# Nanobody mutations against an XRE family transcriptional regulator

The target is an XRE family transcriptional regulator from an Acidobacteriota bacterium, possibly a single domain of it.

Target sequence: MDDTVRRLVALCGIFAESTGRSISTVSRYATGSGETIARLRRGHAITTRRAERALRFLSDNWPEPVEWPADIPRPAVAPDPADEPDLPVPALGDGRDALSVEPLSSN

Starting nanobody, numbered sequentially along the chain: QVQLVESGGGLVQAGGSLRLSCAASGIIDEILNGAWYRQDPGKQRALVARITIILRTNYDDSVKGRFTISRDNAKNTVHLQMNSLKPEDTAVYYCNAQDSVDGRYYWGQGTQVTVSS

Modelled complex:
């Protein structure tokens, strides 16, 4: 079992136990799919992007007072969403007027 | 496409109350973490209150005891109950929510809260 996979399965297990939630619920929170952790236990792989997302979610929502396992590196604190640029609608301006696809969205 | 629709802002006298609501729609499956931020002119958005999917809450010190963040997972909404409002609470308030599908945070359009003396 890959080290990343082992770490994620362990962290999700602790999170589930500490919060009284099922593994499938924690899997859904951390990875977007309730089946991811079960598939990892069966020897399937996980993409780097999904693994990074999962670790960040677990770190950001880690249930106090439970200690994060000392042998698993904890991600750096995530940037505040207020410090991030708004998502993929990059710019106003050029071409934007032709886009009345939705009623006046955040564009 | 993810949409967050904010409501409940407006004009209120000092000492009054408002309830802000933020509804997720479109392709959002489930809000994981939700938050309310405020923005003052010329400043970056600042956290007011946050609620995680496991119902842990955090508040800015200036609003503790007066504001309460809550969520309704069946309706996929996040709320901010604002009591004992003060003129200093005047700002544009923004909902920020993390989508369960992609794990990204999205913003609402902002709702004005104005508290008169």
């Amino acid at each position: 079992m890959d080290d990343t996979v082992r770490r994620l399965v362990a962290l999700c297990g602790i999170f589930a136990e500490s919060t009284g939630r099922s593994i499938s619920t924690v899997s859904r929170y951390a990875t977007g799919s309730g089946e991811t952790i079960a598939r990892l236990r069966r020897g399937h792989a996980i993409t780097t992007r999904r693994a990074e997302r999962a670790l960040r979610f677990l770190s950001d929502n880690w249930p106090e007072p439970v200690e994060w396992p000392a042998d698993i590196p904890r991600p750096a604190v995530a940037p505040d969403p207020a410090d991030e640029p708004d998502l993929p609608v990059p710019a106003l301006g050029d071409g934007r007027d032709a886009l009345s696809v939705e009623p006046l969205s955040s564009n | 496409q993810v949409q967050l629709v904010e409501s409940g802002g407006g004009l209120v006298q000092a000492g009054g109350s408002l309830r802000l609501s933020c509804a997720a729609s479109g392709i959002i499956d489930e809000i994981l973490n939700g938050a309310w931020y405020r923005q003052d002119p010329g400043k970056q958005r600042a956290l007011v209150a946050r609620i995680t999917i496991i119902l842990r809450t955090n508040y800015d010190d200036s609003v503790k005891g007066r504001f309460t963040i809550s969520r309704d997972n069946a309706k996929n909404t996040v709320h901010l109950q604002m009591n004992s409002l003060k003129p200093e609470d005047t700002a544009v308030y923004y909902c920020n929510a993390q989508d369960s599908v992609d794990g990204r945070y999205y913003w609402g359009q902002g709702t004005q809260v104005t508290v008169s003396s």

Every structure here is a computed model, and every binding outcome is a prediction, not a measurement.

## Ile53 to Trp

Ile53, in the binder's CDR2, rests against Tyr29 and Phe57 on the target's helices. Replacing it with Trp is strongly disfavored by the calculation, so the starting design remains the baseline. No reliable complex emerges, probably because the indole is too bulky beside those aromatic rings.

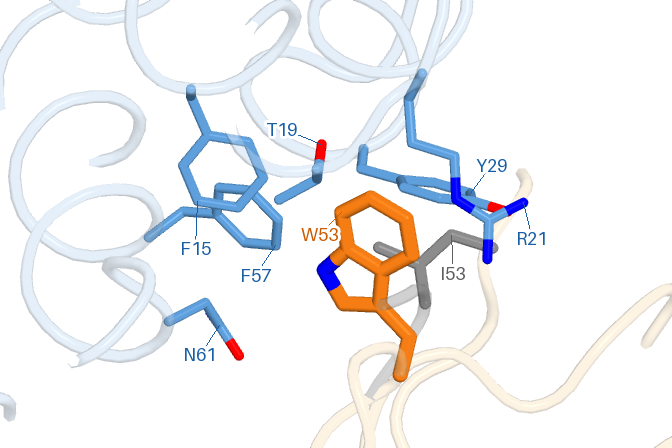
Ile53 to Trp near Arg21, Tyr29 and Phe57, with the old side chain gray, the new one orange and target residues blue. Each close-up shows one of several predicted models, with close polar atoms joined by dashes; the discussion ignores those that don't recur across predictions.

## Arg50 to Gly, Gly103 to Asn, Tyr105 to Phe

Arg50 in CDR2 grazes the target's Asp60, while in CDR3 Gly103 brushes target Arg53 and Tyr105 lies against target Pro81. Predicted binding is much weaker. The binder has no dependable placement, and the three mutations cannot be judged separately.

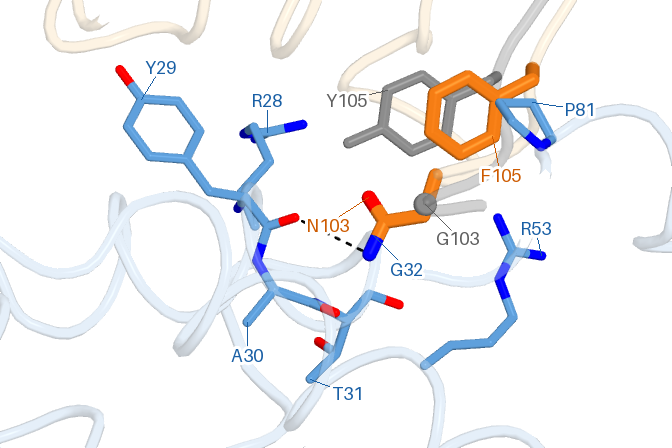
Gly103 to Asn and Tyr105 to Phe, with target residues including Tyr29, Arg53 and Pro81.

## Thr52 to Ser

Thr52 in CDR2 makes only slight contact with the target's Asn61. With Ser, predicted binding is essentially unchanged, and the baseline stays. The contact remains marginal, suggesting that the threonine methyl contributes little.

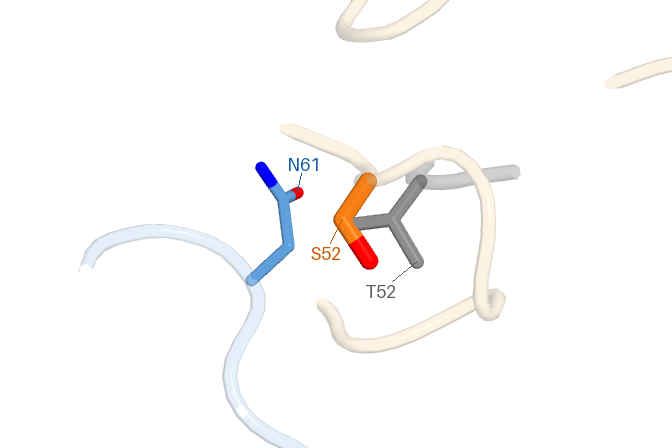
Thr52 to Ser beside target Asn61.

## Thr52 to Asn, Ile53 to Val, Arg56 to Ser

Within CDR2, Thr52 brushes target Asn61, and Ile53 meets target Tyr29 and Phe57. Arg56 hydrogen-bonds to the backbone of target Trp62 and leans on target Glu64. The calculation favors this design, and all three mutations enter the baseline.

Val53 keeps the Tyr29 contact, loses Phe57, and forms a backbone hydrogen bond to the target's Arg21. Asn52 still only grazes Asn61, and Ser56 has no lasting contact. A smaller residue at 53 may let the loop settle closer, though no single mutation can be credited.

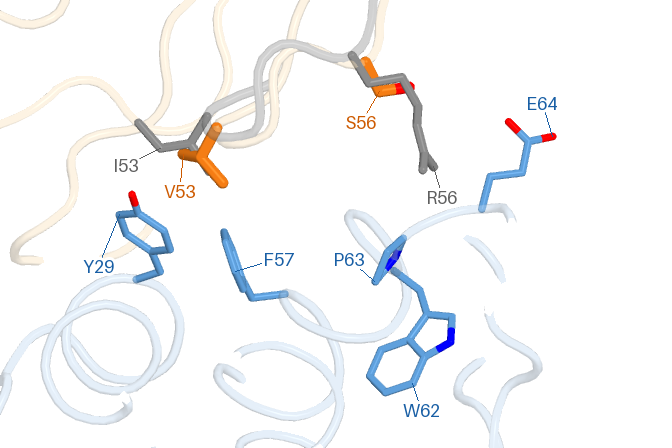
Ile53 to Val and Arg56 to Ser, with target Tyr29, Phe57, Trp62 and Glu64.

## Glu30 to Asp, Asn96 to Thr, Ser100 to Tyr

Glu30 in CDR1 forms a salt bridge with the target's Arg28. In CDR3, Asn96 skims target Pro81, and the backbone of Ser100 hydrogen-bonds to target Arg53. Together the mutations are heavily disfavored by the calculation. The complex is too uncertain to interpret, but Asp may be too short for the salt bridge, or Tyr too large for its site.

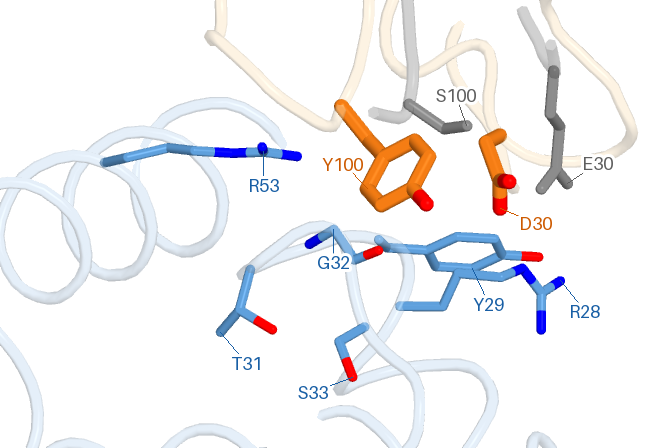
Ser100 to Tyr and Glu30 to Asp, laid onto the earlier pose near target Arg28, Tyr29 and Arg53.

## Glu30 to Phe, Leu32 to Ile, Asn52 to Gln

Glu30 pairs with target Arg28, its CDR1 neighbor Leu32 sits against target Tyr29 and Phe57, and Asn52 lightly touches target Asn61. This design has far weaker predicted binding than the baseline. No trustworthy arrangement is found. Phe cannot form a salt bridge, which is one plausible cause among the three mutations.

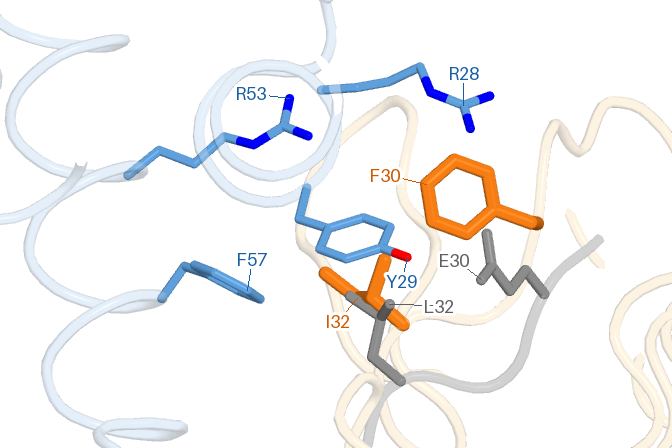
Leu32 to Ile and Glu30 to Phe, with target Arg28, Tyr29 and Phe57.

## Arg50 to Tyr, Asn96 to Leu, Tyr106 to Asp

In the baseline, Arg50 and Asn96 only graze the target's Asp80 and Pro81, respectively, and Tyr106 in CDR3 has no persistent contact. The calculation strongly disfavors the combination. It yields no credible complex, and such faint original contacts do not explain the loss.

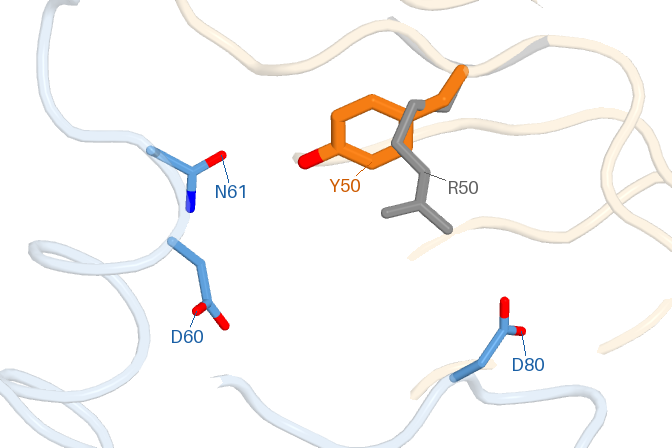
Arg50 to Tyr, laid onto the earlier pose near target Asp60, Asn61 and Asp80.

## Ile54 to Leu, Ser100 to His, Tyr106 to Asp

Ile54 in CDR2 nestles among the target's Phe15, Thr19, Arg21 and Pro63. Ser100 bonds through its backbone to target Arg53, and Tyr106 has no regular partner. Predicted binding is weaker, so the baseline holds.

The binder shifts, yet Leu54 keeps the same neighbors. His100 retains the backbone bond and adds contact with target Arg28, Asp106 stays unengaged, and framework Trp107 reaches target Leu87. These contacts offer no clear reason for the decline.

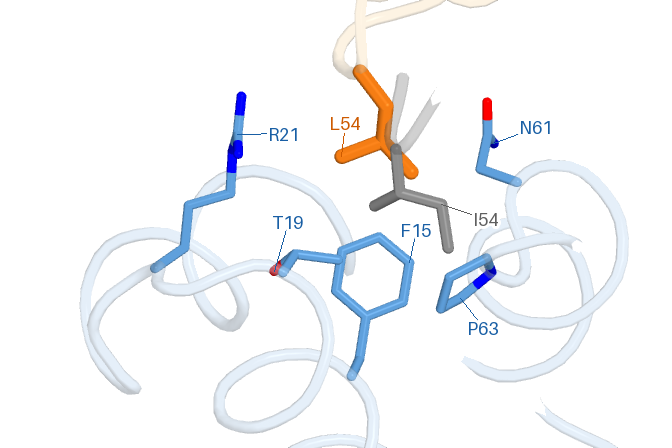
Ile54 to Leu among target Phe15, Thr19, Arg21 and Pro63.

## Glu30 to Trp, Val53 to Tyr, Arg104 to Phe

Glu30 supplies the salt bridge to target Arg28, Val53 engages target Arg21 and Tyr29, and Arg104 in CDR3 brushes target Leu87. With three aromatics in their place, predicted binding is much weaker. The binder cannot be placed reliably. Losing the charge pair and crowding position 53 are both reasonable suspects.

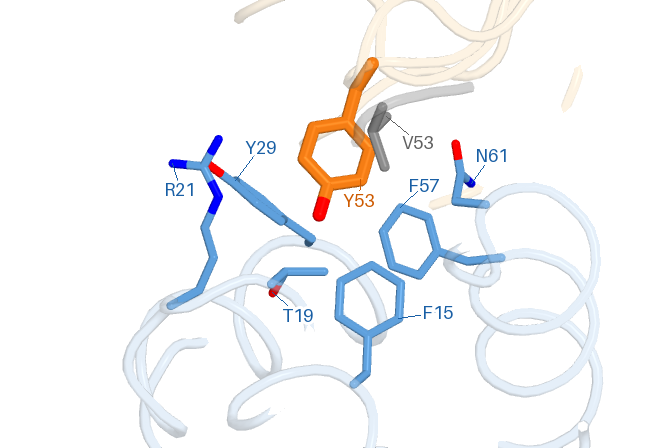
Val53 to Tyr, with target residues including Arg21, Tyr29 and Phe57.

## Gly103 to Trp

Gly103 makes only glancing contact with the target's Arg53. Trp here is sharply disfavored by the calculation.

The new ring lies against target Ala30, Arg53 and Phe57, and Trp103 hydrogen-bonds to the backbone of target Tyr29. The binder shifts, with Asn52 bonding to target Asn61 and Val53 reaching Phe57. However, binder Ser100 and Val101 both lose their backbone hydrogen bonds to Arg53. The added bulk seems to displace interactions worth more than those it creates.

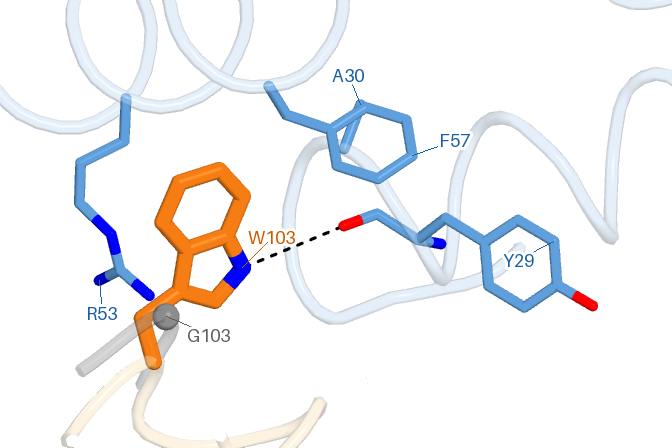
Gly103 to Trp, with target Tyr29, Ala30, Arg53 and Phe57.

## Val53 to Leu, Asp102 to Glu, Tyr105 to Trp

Val53 contacts the target's Arg21 and Tyr29, Asp102 in CDR3 skims target Arg53, and Tyr105 rests on target Pro81. Predicted binding comes out far weaker. No convincing complex forms in the model. Each mutation preserves chemical character but adds size, so poor steric fit is a possible cause.

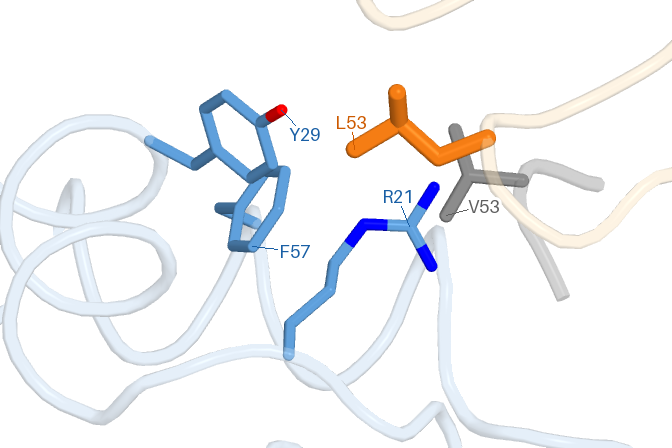
Val53 to Leu near target Arg21, Tyr29 and Phe57.

## Val53 to Met

Val53 lies against target Tyr29, and its backbone bonds to target Arg21. The calculation strongly disfavors Met.

Met53 keeps both interactions, touches target Phe57, and adds a backbone hydrogen bond to target Asn61. Binder Asn52 also engages Asn61 and the backbone of target Asp60. Meanwhile, Ile54 comes away from the target's Phe15 and Thr19. The longer side chain may pry its neighbor out of a valuable hydrophobic contact.

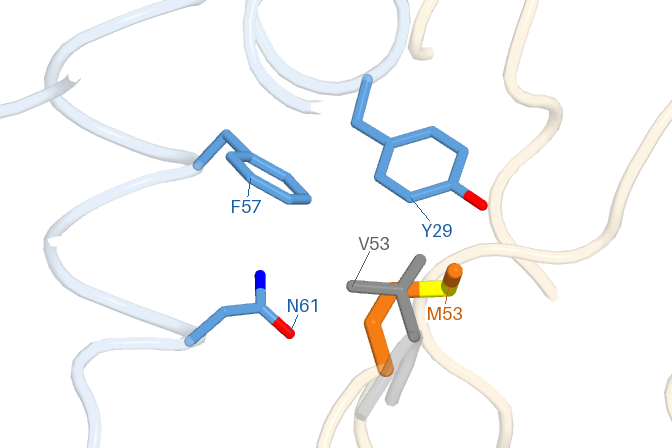
Val53 to Met, with target Tyr29, Phe57 and Asn61.

## Arg50 to Ser, Ile54 to Val, Tyr106 to Phe

Arg50 grazes target Asp80, Ile54 sits among target Phe15, Thr19, Arg21 and Pro63, and Tyr106 makes no consistent contact. This combination gives weaker predicted binding than the baseline.

Val54 holds Phe15 and Thr19 but loses Arg21 and Pro63, while Ser50 and Phe106 have no stable partners. As the binder shifts, Glu30 hydrogen-bonds to target Tyr29 and Val53 meets target Phe57. Val may underfill the site at 54, although the other mutations could contribute.

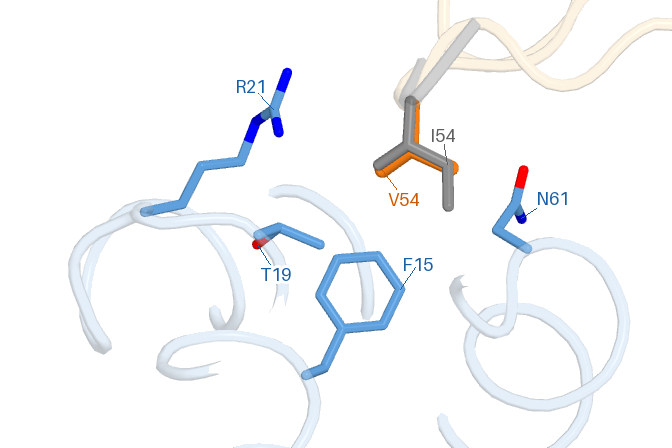
Ile54 to Val, with the old binder laid onto the new pose near target Phe15, Thr19 and Arg21.

## Gln98 to Thr

Gln98 in CDR3 just reaches the target's Phe57. Predicted binding is much weaker with Thr. The shorter residue has no sustained target contact, while Val53 gains one with Phe57. So small a contact change does not explain the result; Gln98 may help shape CDR3.

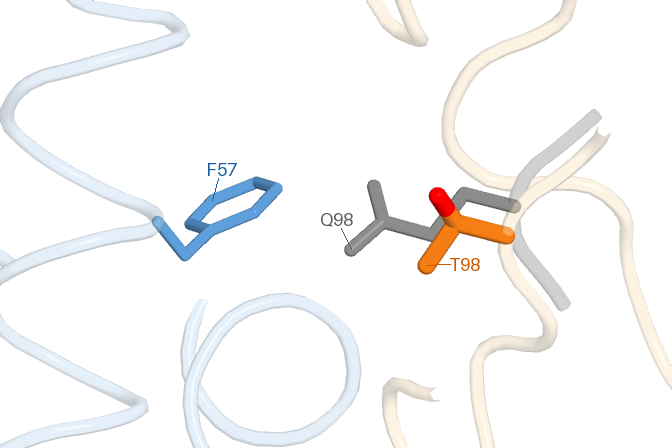
Gln98 to Thr beside target Phe57.

## Leu32 to Gly, Asp102 to Tyr, Tyr106 to Val

Leu32 presses against the target's Tyr29 and Phe57, Asp102 brushes target Arg53, and Tyr106 has no steady partner. The design is heavily disfavored by the calculation. Its binding geometry is unresolved. Gly removes a hydrophobic side chain and loosens CDR1, a likely cost that these combined mutations cannot isolate.

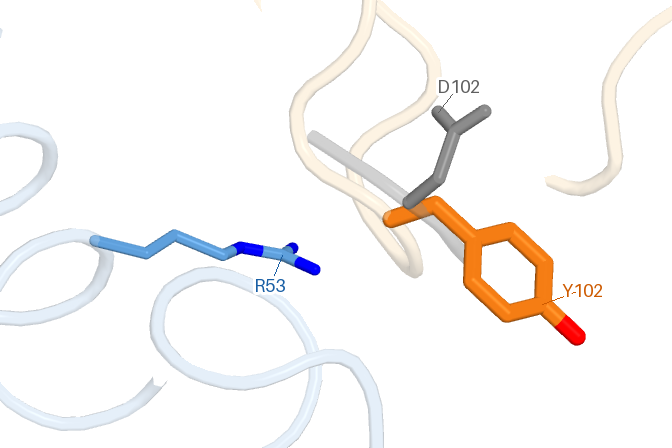
Asp102 to Tyr, laid onto the earlier pose beside target Arg53.

## Ser100 to Val

Ser100 hydrogen-bonds to the target's Arg53 through its backbone. With Val, predicted binding is stronger, and the mutation joins the baseline.

Val100 preserves that bond and settles against target Arg28 and Tyr29. The binder shifts, letting Asn52 hydrogen-bond to target Asn61 and Val53 touch target Phe57. A compact nonpolar side chain probably suits the tyrosine ring and the arginine's hydrocarbon stem. The larger His and Tyr appeared only in disfavored combinations, so their individual effects are unknown.

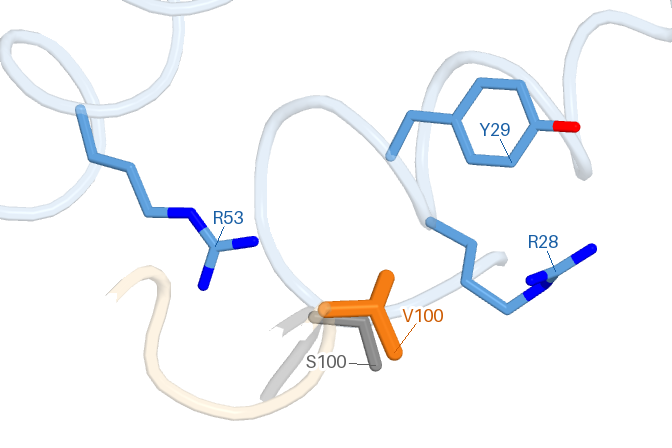
Ser100 to Val, with target Arg28, Tyr29 and Arg53.

## The resulting nanobody

The best design overall carries Thr52 to Asn, Ile53 to Val, Arg56 to Ser and Ser100 to Val. Its predicted binding is much stronger than that of the starting nanobody, and its interface is modeled with confidence.

Final sequence: QVQLVESGGGLVQAGGSLRLSCAASGIIDEILNGAWYRQDPGKQRALVARINVILSTNYDDSVKGRFTISRDNAKNTVHLQMNSLKPEDTAVYYCNAQDVVDGRYYWGQGTQVTVSS

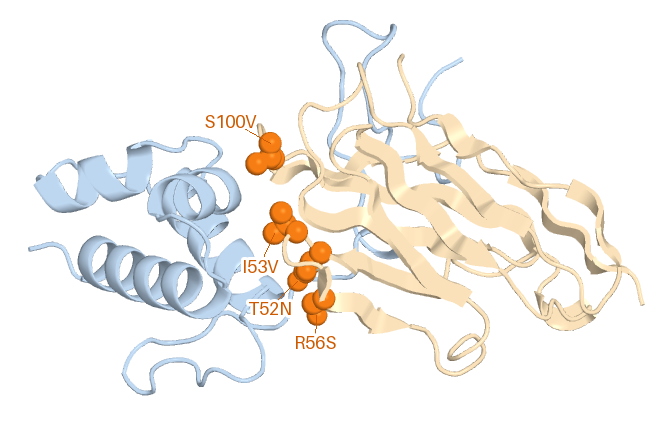
The whole final complex, with the target pale blue, the binder pale orange and the side chains that differ from the start as orange spheres.

## What this target wants from a binder

The predictions favor compact hydrophobic side chains around the target's Tyr29 and Phe57. Binder Leu32 and Val53 touch both rings, and Val100 covers Tyr29 and target Arg28. Ile54 fills the neighboring site formed by target Phe15, Thr19, Arg21 and Pro63. At position 53, the beta-branched Val and Ile are accommodated, whereas Trp and Met are disfavored alone, and Leu and Tyr in combination.

The favored polar contacts are the Glu30 salt bridge to target Arg28, the Asn52 hydrogen bond to target Asn61, and backbone bonds from Val53 to target Arg21 and from Val100 and Val101 to target Arg53. Aromatic residues complete the modeled interface: framework Tyr37 bonds to target Asp80 and touches Ala82, while Tyr105 and Trp107 rest on target Pro81.

The predictions argue against extra bulk at binder positions 53 and 103, and for keeping Gln98 despite its faint contact. They also suggest leaving Glu30, Leu32 and Ile54 alone, though these were changed only alongside other residues. New contacts appear most useful when they leave the CDR3 backbone bonds and the seating of Ile54 intact.